# Interface mutations in a minibinder against an arthropod Wnt

The target was an arthropod Wnt, a member of a family of secreted signalling proteins. Its binding site combined a hydrophobic N-terminal helix, an arginine-rich helical surface and a proline-containing loop.

Target sequence: MGRCMWRALAAFFAFLLVRQARGIEWLALSSCRLSWNVSLDCQHARQLHGLHARQVRLCRARLGAMPHVVEASQLAVDACQETFRDRRWNCSSVLRAPDLMADLTAGTREQAFVYALSSASLTQTWARACGQGRLTGCGCGRAPREPPQGDFKWGGCADNVRFGARLARAFTDAPWKRAPPDTAFRALLNRHNYKAGRQAVHESLTTLCKCHGVSGACNIKTCWRGLSSLRHVSQRLRRRYQVAVEVARHAPAGVGGSPHKIVPVSDHVGRLQKADLVYRTKSPDYCSWDTRVGSLGTEGRTCNSTESGTLGCDSMCCGRGYITLRKQVSERCHCRYHWCCFVECKTCSDWTLVDVCK

Starting 81-residue binder: NEAEEKFFKAQDAFDDTLEKFKKTYSRVKIRAKAGDSKENLRKDIKDLKKLAPLIEELAVLEIEEKRNMIKVFEEQAKKKQ

A model of the two together, with the target as the first chain:
């Protein structure tokens, strides 16, 4: 009797300790088709699309924000795959969300990049939604503090990056703020990389201008601060990925010690910057299929046999060799403009050589 | 609707209590490995003992409220036929 109850209690507690999704599993929303018009959709997203309990509460409180999360996840996946298309790790593993592999859960450089890019996508998408009137409770961003210089004036509707960043932080960080102590290092790592993504969006603000005048003249010039494309942000984050900083947990010392924090492993790096991407686990070489480390391998990947860089077949195929195939390519050609109505194009076929990893 | 709100309230209560339990359990494991004082461990274990039956009660409540919500939705679907 007592022994049976003790074993049942132990099994119940072991079940309760099963991990919940806390990270970028919410990128599974990229394939979501929910309408977001009832609170029960938030429960379906918890079950099917990798939302954490704390994210479900945000979902119920702001149903109107959720279509923009779906859009942001789609944009993040697309930008990631575009940015890494020419590398061994090409961001295809993100499509496995919510069932992510170690390349996106173990604290690699790739994980750092995807955390930052997803956070940037949320920030950007919500900032634009505010300025476009597609989201209630917010509006245009503030005009710049500095006075206009030259022949223009501040005007237009700036993207509300401050609001977008605040809402993105609330969404991404809610699962990590309340994490148990044994996940504290993962929480610090992931929240840092999410913040680096929001920082990259702030840095992408540019001055956009529009001229007003008769027959295309620029008699009046109105300017505002607007966001660059997510593709531009992704390229900035790719450069930071290349120089990402390996970090470790720093335990506080003595009475006056600070809380747990992350610090660079190398003394030569100096102080971490907010914009740095950080990782704790060295990436695999991604050469062979191995789900234990999150490697999909490079078999079947396109490479360039005449190039010695990362697209070169020696590097991409990891020395396994390649085959050259003839591929028929069709494209529009001999396009003619018909001033009244349309552009008329022919379809041309041509043959090209494509090198493919074994 | 009222049944849906009751379900979410029960789920939120369950999730909050489970979150607190997981944090306390994680702290006990860390303190035990570090050889922390018996006083600190007793306090945390006492808290776990209070939380465990509450989690069970809230799990049952969440299941009951889910069943009631489903029943209400099924009745509403019949009225629309």
């Amino acid at each position: 009797m007592g022994r049976c109850m003790w074993r049942a209690l132990a099994a119940f507690f072991a079940f309760l300790l099963v991990r919940q999704a806390r990270g970028i599993e919410w990128l599974a929303l990229s394939s979501c088709r929910l309408s977001w018009n009832v609170s029960l959709d938030c429960q379906h997203a918890r079950q099917l699309h990798g939302l954490h309990a704390r994210q479900v509460r945000l979902c119920r409180a702001r149903l109107g924000a959720m279509p923009h999360v779906v859009e942001a996840s789609q944009l993040a996946v697309d930008a990631c795959q575009e940015t890494f298309r020419d590398r061994r790790w090409n961001c295809s593993s993100v499509l496995r969300a919510p069932d992510l592999m170690a390349d996106l859960t173990a604290g690699t450089r790739e994980q750092a990049f995807v955390y930052a890019l997803s956070s940037a996508s949320l920030t950007q998408t919500w900032a634009r939604a505010c300025g476009q009137g597609r989201l209630t409770g917010c509006g245009c961003g503030r005009a710049p503090r500095e006075p206009p210089q030259g022949d223009f004036k501040w005007g237009g509707c700036a993207d509300n990056v401050r609001f977008g960043a605040r809402l993105a932080r609330a969404f991404t960080d809610a699962p990590w703020k309340r994490a148990p102590p044994d996940t504290a290092f993962r929480a610090l790592l992931n929240r840092h990389n999410y913040k680096a993504g929001r920082q990259a969006v702030h840095e992408s603000l540019t001055t956009l201008c529009k001229c007003h005048g008769v027959s295309g003249a620029c008699n009046i010039k109105t300017c505002w601060r607007g966001l660059s494309s997510l593709r531009h942000v992704s390229q900035r984050l790719r450069r930071r990925y290349q120089v990402a900083v390996e970090v470790a947990r720093h335990a506080p010392a003595g009475v006056g010690g600070s809380p747990h924090k992350i610090v660079p492993v190398s003394d030569h790096v100096g102080r971490l910057q907010k914009a740095d991407l950080v990782y704790r686990t060295k990436s695999p070489d991604y050469c062979s299929w191995d789900t234990r480390v999150g490697s999909l391998g490079t078999e079947g990947r396109t490479c360039n046999s005449t190039e010695s860089g990362t697209l070169g077949c020696d590097s991409m195929c990891c020395g396994r060799g390649y085959i050259t195939l003839r591929k028929q390519v069709s494209e529009r050609c001999h396009c003619r403009y018909h001033w009244c109505c349309f552009v008329e194009c022919k379809t041309c076929s041509d043959w090209t050589l494509v090198d493919v990893c074994k | 609707n009222e049944a849906e709100e009751k379900f979410f309230k029960a789920q939120d209560a369950f999730d909050d209590t489970l979150e607190k339990f997981k944090k306390t359990y994680s702290r006990v494991k860390i303190r035990a490995k570090a050889g922390d004082s018996k006083e600190n461990l007793r306090k945390d274990i006492k808290d776990l003992k209070k939380l465990a039956p509450l989690i069970e009660e809230l799990a049952v409540l969440e299941i009951e409220e889910k069943r009631n919500m489903i029943k209400v939705f099924e009745e509403q679907a019949k009225k629309k036929q």

All structures and changes in binding described here were computed, not measured. Each mutant was built from and compared with the current lead, the best design up to that point. Mutated residues always belong to the binder.

## The first binder helix and the target's loop

Carrying E19A+K22R+S26A, the modelled complex appeared far less stable than the starting one. Glu19 had formed a salt bridge with target Arg54, while Lys22 and Ser26 had hydrogen-bonded to target Leu16 and Asp182, respectively. No reliable binding mode emerged, plausibly because alanine cannot supply polar side-chain contacts.

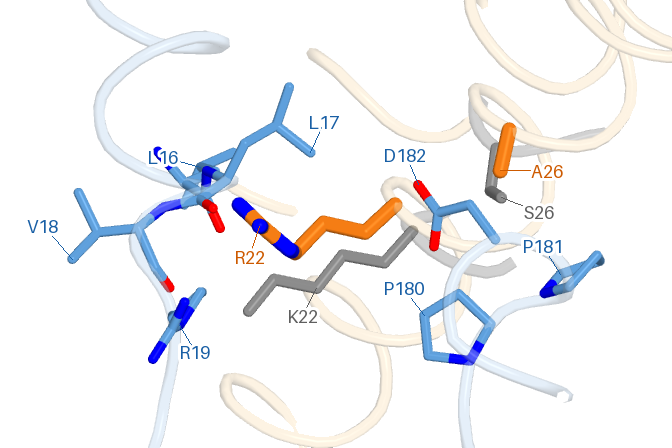
K22R and S26A overlaid on the earlier pose near target Leu16 and Asp182, with old side chains gray, new ones orange and target residues blue. The close-ups each come from a single predicted structure, whose polar contacts are dashed; the description keeps to bonds found in a majority of the models.

The binder with F8Y+K22Q+K23I was predicted to bind more avidly than the starting design and became the current lead. Tyr8 stayed against target Ser39 and Arg60 and added a hydrogen bond to the target's Leu40 backbone, presumably through its hydroxyl. Ile23 settled against target Pro181, whereas Gln22 lost the lysine's backbone bond. The gain could not be assigned to any one mutation.

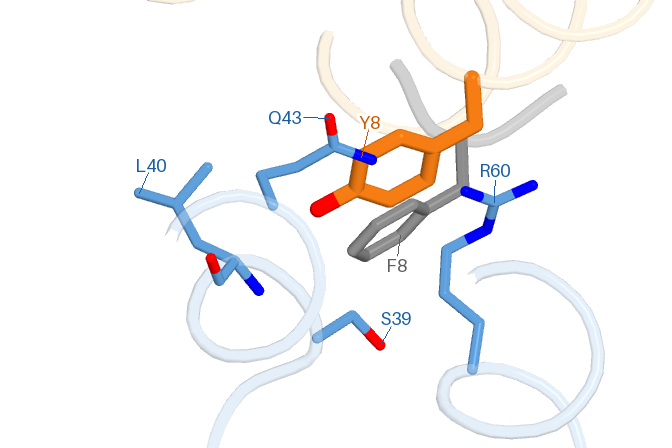
F8Y beside target Ser39, Leu40, Gln43 and Arg60.

Predicted affinity for E19R+F21W+I23M was severely compromised, and the binder could not be placed reliably. Phe21 had lacked a steady contact, and Ile23 had rested on target Pro181. Replacing Glu19 with a positive residue opposite target Arg54 probably introduced repulsion.

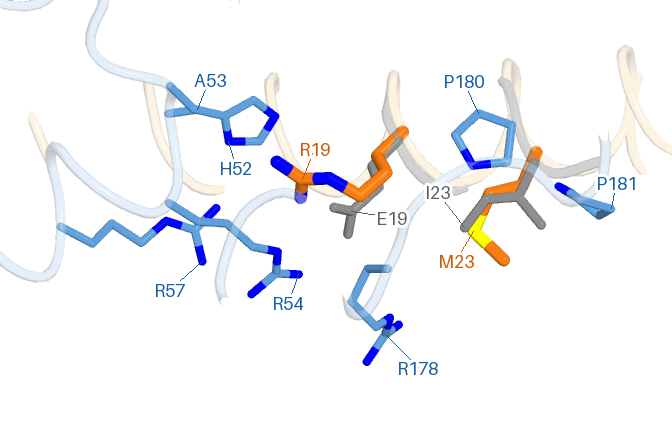
I23M and E19R overlaid on the earlier pose near target Arg54, Arg178 and Pro181.

Against the current lead, the D16Q+E19P+I30N mutant was computed to bind far more weakly, with no dependable pose. It removed the acids paired with target Arg57 and Arg54, along with an isoleucine lying on target Pro181 and Asp182. Proline may also have distorted the helix.

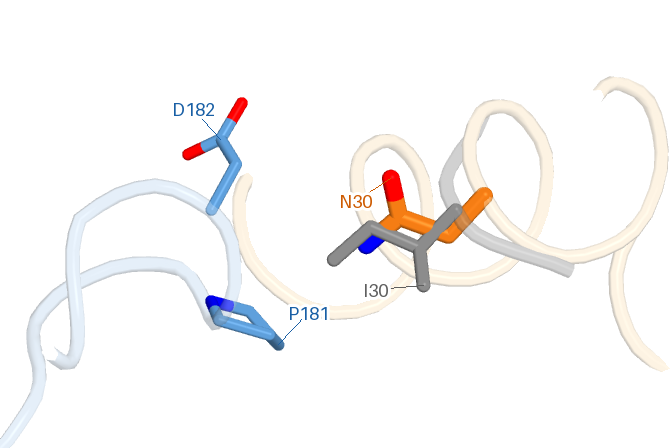
I30N overlaid on the earlier pose beside target Pro181 and Asp182.

## Aromatic and acidic positions of the first helix

Once F7H+F14I+D36W was introduced, the predicted interaction was greatly undermined and its geometry became uncertain. Phe7 had lain against target Gln43 and Phe14 against target Phe15, whereas Asp36, in the binder's loop, had no steady partner. Loss of the phenyl rings was thus the likelier cause.

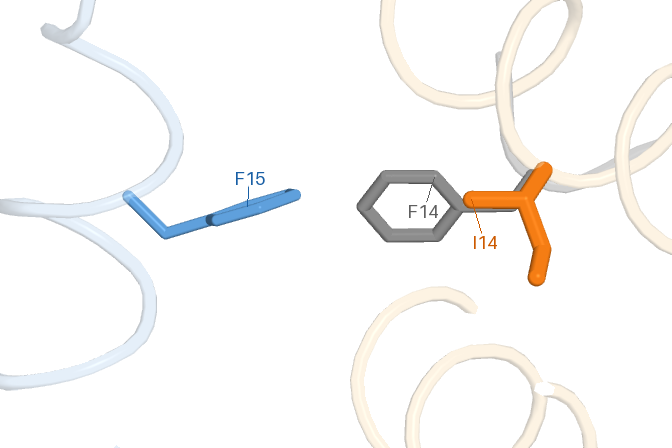
F14I beside target Phe15.

With F7I+Y8N+L18V, the modelled complex appeared much less stable than the current lead's. The binder shifted, and Ile7 and Val18 only grazed the target. Asn8 hydrogen-bonded to target Ser39 and binder Glu4 gained bonds to the target backbone, but these apparently did not make up for the lost aromatic surface.

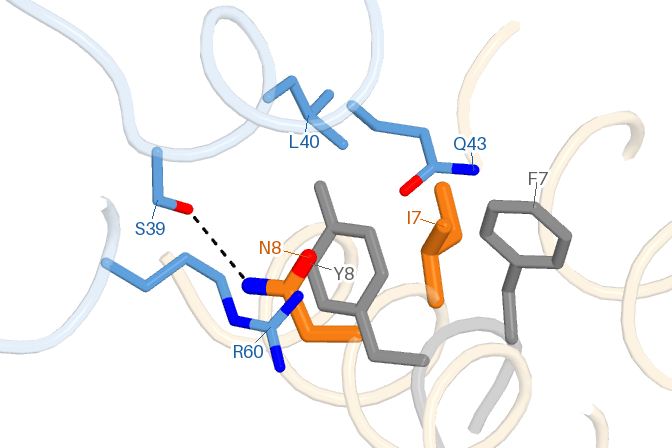
Y8N and F7I near target Ser39, Leu40, Gln43 and Arg60.

The binder with F14Y+E19K+F73E was expected to bind far less avidly, and no trustworthy pose was found. Lys19 again reversed the charge facing target Arg54. The mutant also added polarity where Phe14 had met target Phe15 and Phe73 had brushed target Leu40.

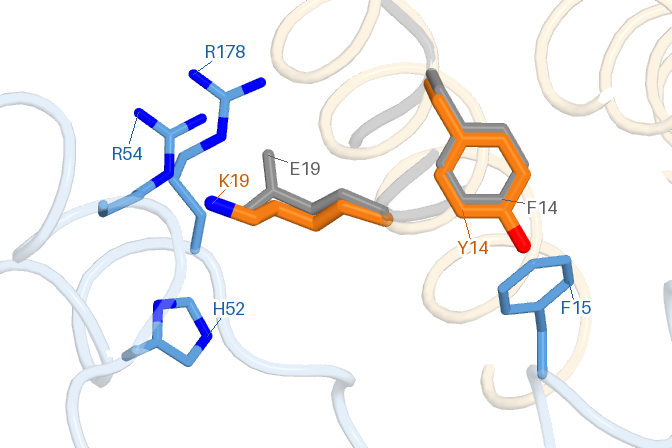
E19K and F14Y overlaid on the earlier pose near target Phe15, Arg54 and Arg178.

Computed affinity for Y8W+D12M+I23S fell sharply, leaving the binding mode unresolved. Methionine could not reproduce the salt bridges from Asp12 to target Arg57 and Arg60. Tryptophan may have crowded the site occupied by Tyr8, and serine offered little surface to target Pro181.

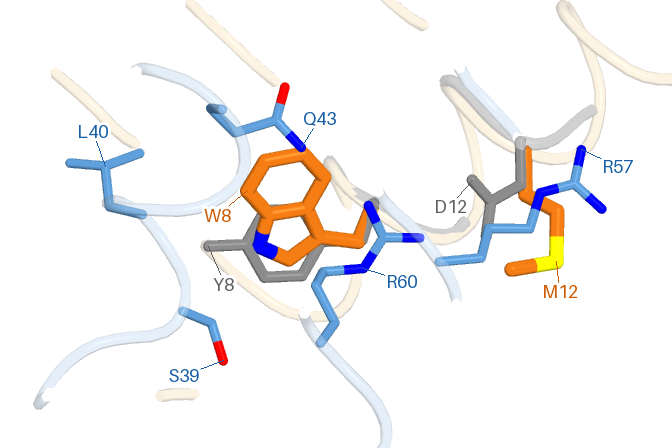
Y8W and D12M overlaid on the earlier pose near target Leu40, Arg57 and Arg60.

## The second binder helix and the target's hydrophobic helix

Relative to the current lead, the D15E+K29Y+E56Y mutant was predicted to bind more weakly. Glu15 kept the salt bridge to target Arg46 and added a hydrogen bond to target Gln20, while Tyr56 reached target Phe12. Tyr29 lost the salt bridge to target Asp182. These mixed changes did not clearly explain the decline.

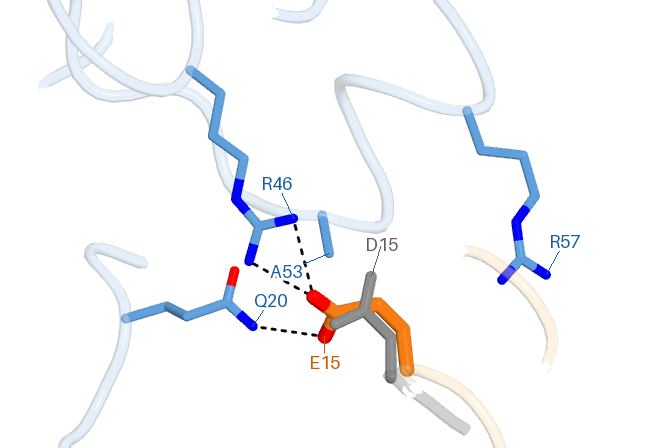
D15E among target Gln20, Arg46, Ala53 and Arg57.

Once K29L+N40Q+E56I was made, the predicted interaction was strengthened, and this mutant became the current lead. Ile56 met target Phe12, plausibly suiting that nonpolar helix better than glutamate, which had only skimmed target Ala8. Neither Leu29 nor Gln40 held a steady contact, so the bridge from Lys29 to target Asp182 appeared dispensable. Elsewhere, binder Leu18 closed onto target Leu16, and binder Gln22 hydrogen-bonded to the backbone of target Leu16 and Val18.

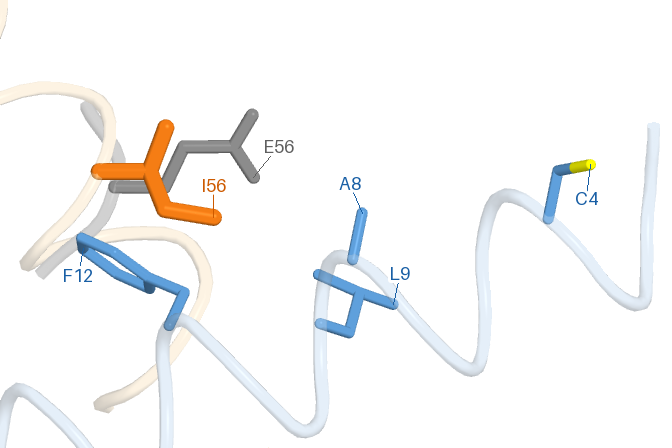
E56I beside target Ala8, Leu9 and Phe12.

Carrying F21K+Y25I+I55T, the modelled complex appeared far less stable than the new lead's and had no well-defined arrangement. Tyr25 had covered target Phe13 and Leu17, with Phe21 at their edge, and Ile55 had covered target Phe12 and Leu16. Smaller or more polar side chains probably matched this hydrophobic face poorly.

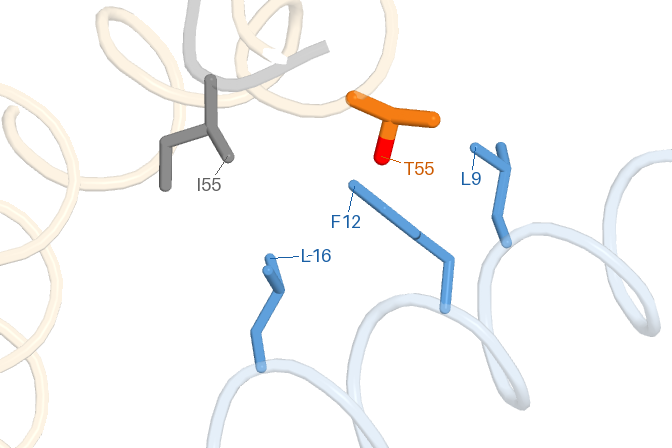
I55T overlaid on the earlier pose near target Leu9, Phe12 and Leu16.

## The target's arginines and the adjoining loop

The binder with D12F+Q22E+R27Q was expected to bind much less avidly and could not be positioned with confidence. Arg27 had been peripheral, but Asp12 had bridged two target arginines. Glutamate at position 22 also lacked the amide donor that may have served the bonds to the target backbone.

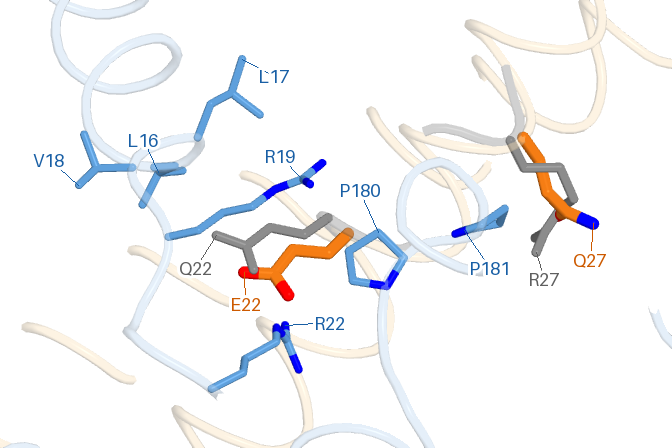
Q22E and R27Q overlaid on the earlier pose near target Leu16, Val18 and Pro181.

Predicted affinity for Y8D+S26Y+I56F was heavily compromised, with no reliable pose. Ser26 had nestled against target Pro180 and Pro181 while bonding to target Asp182, in a space probably too small for tyrosine. Removing the Tyr8 ring or enlarging the residue facing target Phe12 may also have contributed.

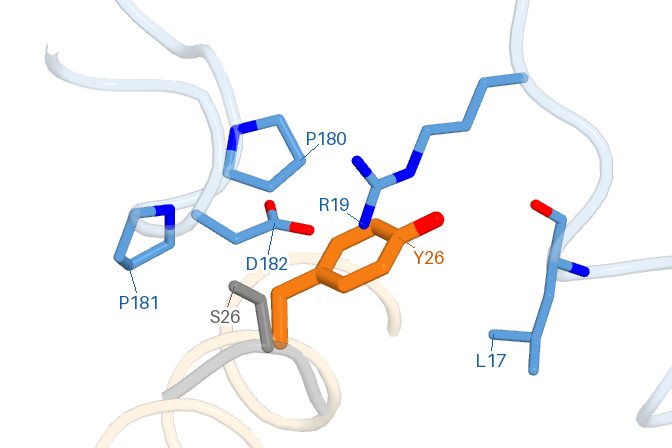
S26Y overlaid on the earlier pose near target Pro180, Pro181 and Asp182.

Compared with the current lead, the D12L+E19F+I30T mutant was computed to bind far more weakly, and its placement was uncertain. Nonpolar residues replaced the acids that had paired with target Arg54, Arg57 and Arg60. Threonine also offered less hydrophobic surface to target Pro181.

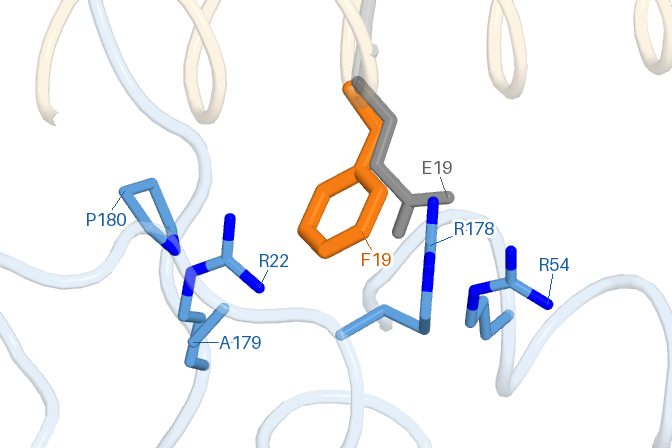
E19F overlaid on the earlier pose near target Arg22, Arg54 and Arg178.

With D15E+E19F+Y25R in place, the modelled interaction was severely undermined and no dependable pose remained. Glu15 had earlier proved able to reach target Arg46. Likelier causes were therefore the missing Glu19 carboxylate and the charge introduced beside target Phe13 and Leu17.

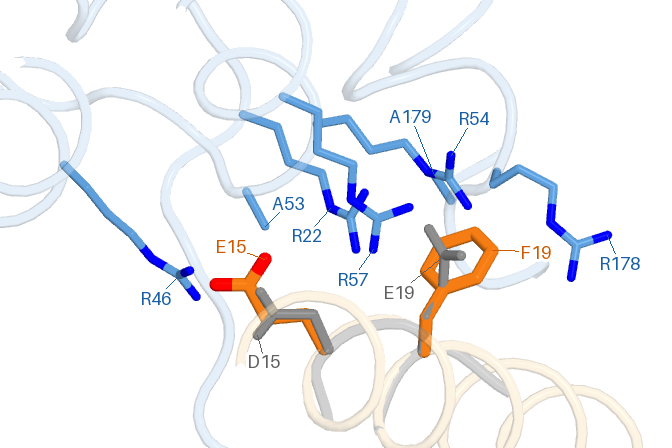
E19F and D15E overlaid on the earlier pose near target Arg46, Arg54 and Arg178.

Carrying L18I+E19D+F73Y, the computed complex appeared less stable than the current lead's. Asp19 retained the salt bridge to target Arg54 but no longer touched target Arg178. Ile18 lost its contact with target Leu16, as did the hydrogen bond from binder Gln22, while Tyr73 remained marginal. Keeping an acid at position 19 may explain why the decline was milder than with other replacements there.

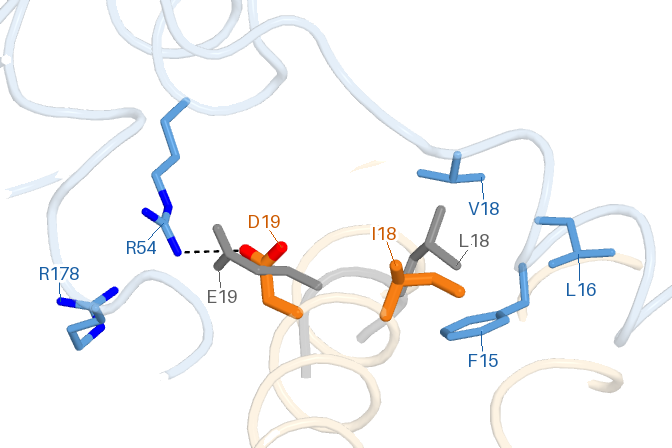
E19D and L18I near target Leu16, Arg54 and Arg178.

The binder with F7I+D16S+F21S was predicted to bind far less avidly, without a credible binding mode. It gave up the Phe7 ring against target Gln43 and the Asp16 charge paired with target Arg54 and Arg57. Phe21 had only lightly touched target Phe13 and Leu17.

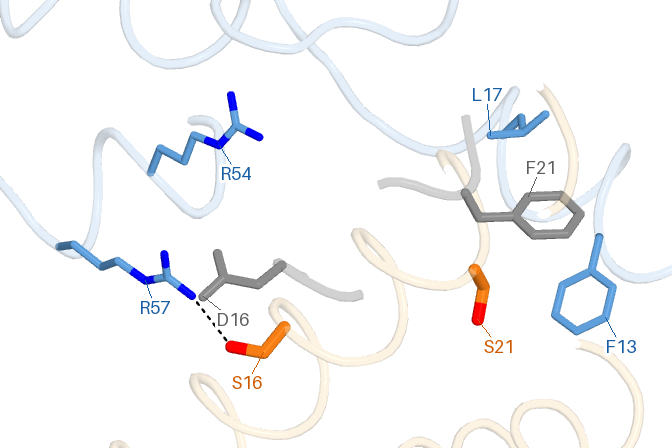
D16S and F21S near target Phe13, Leu17, Arg54 and Arg57.

## The interface as a whole

The best design carried F8Y+K22Q+K23I+K29L+N40Q+E56I. It had a confidently modelled interface and was predicted to bind far better than the starting binder.

Final sequence: NEAEEKFYKAQDAFDDTLEKFQITYSRVLIRAKAGDSKEQLRKDIKDLKKLAPLIIELAVLEIEEKRNMIKVFEEQAKKKQ

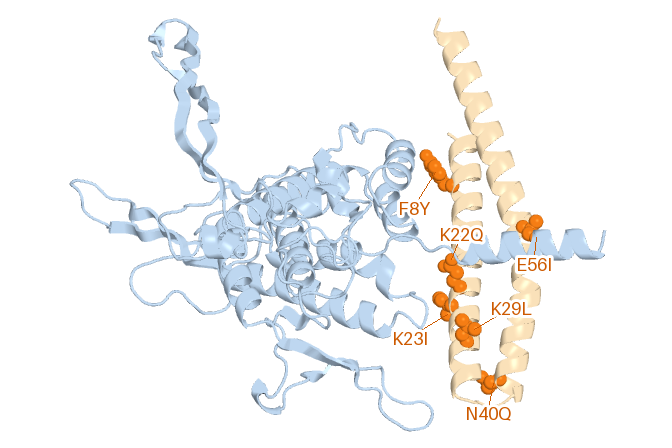
The final complex, with the target pale blue, the binder pale orange and side chains that differ from the start as orange spheres.

Because mutations were always made together, preferences at single positions remained inferences. The predictions favored an acidic stripe of binder Asp12, Asp15, Asp16 and Glu19 facing target Arg46, Arg54, Arg57 and Arg60. At one end, they favored aromatic Phe7 and Tyr8 and hydrogen-bonding Gln11 around target Gln43. At the other, a small, polar Ser26 flanked by nonpolar Ile23 and Ile30 suited the target's Arg178–Asp182 loop. The target's hydrophobic helix was best covered by binder Leu18, Tyr25, Ile55 and Ile56, with Gln22 bonding to the adjacent target backbone.

The predictions disfavored mutants that neutralized or reversed the acidic stripe, removed the rings at binder positions 7 and 8, added bulk at position 26, or placed smaller or charged residues against the target's hydrophobic helix.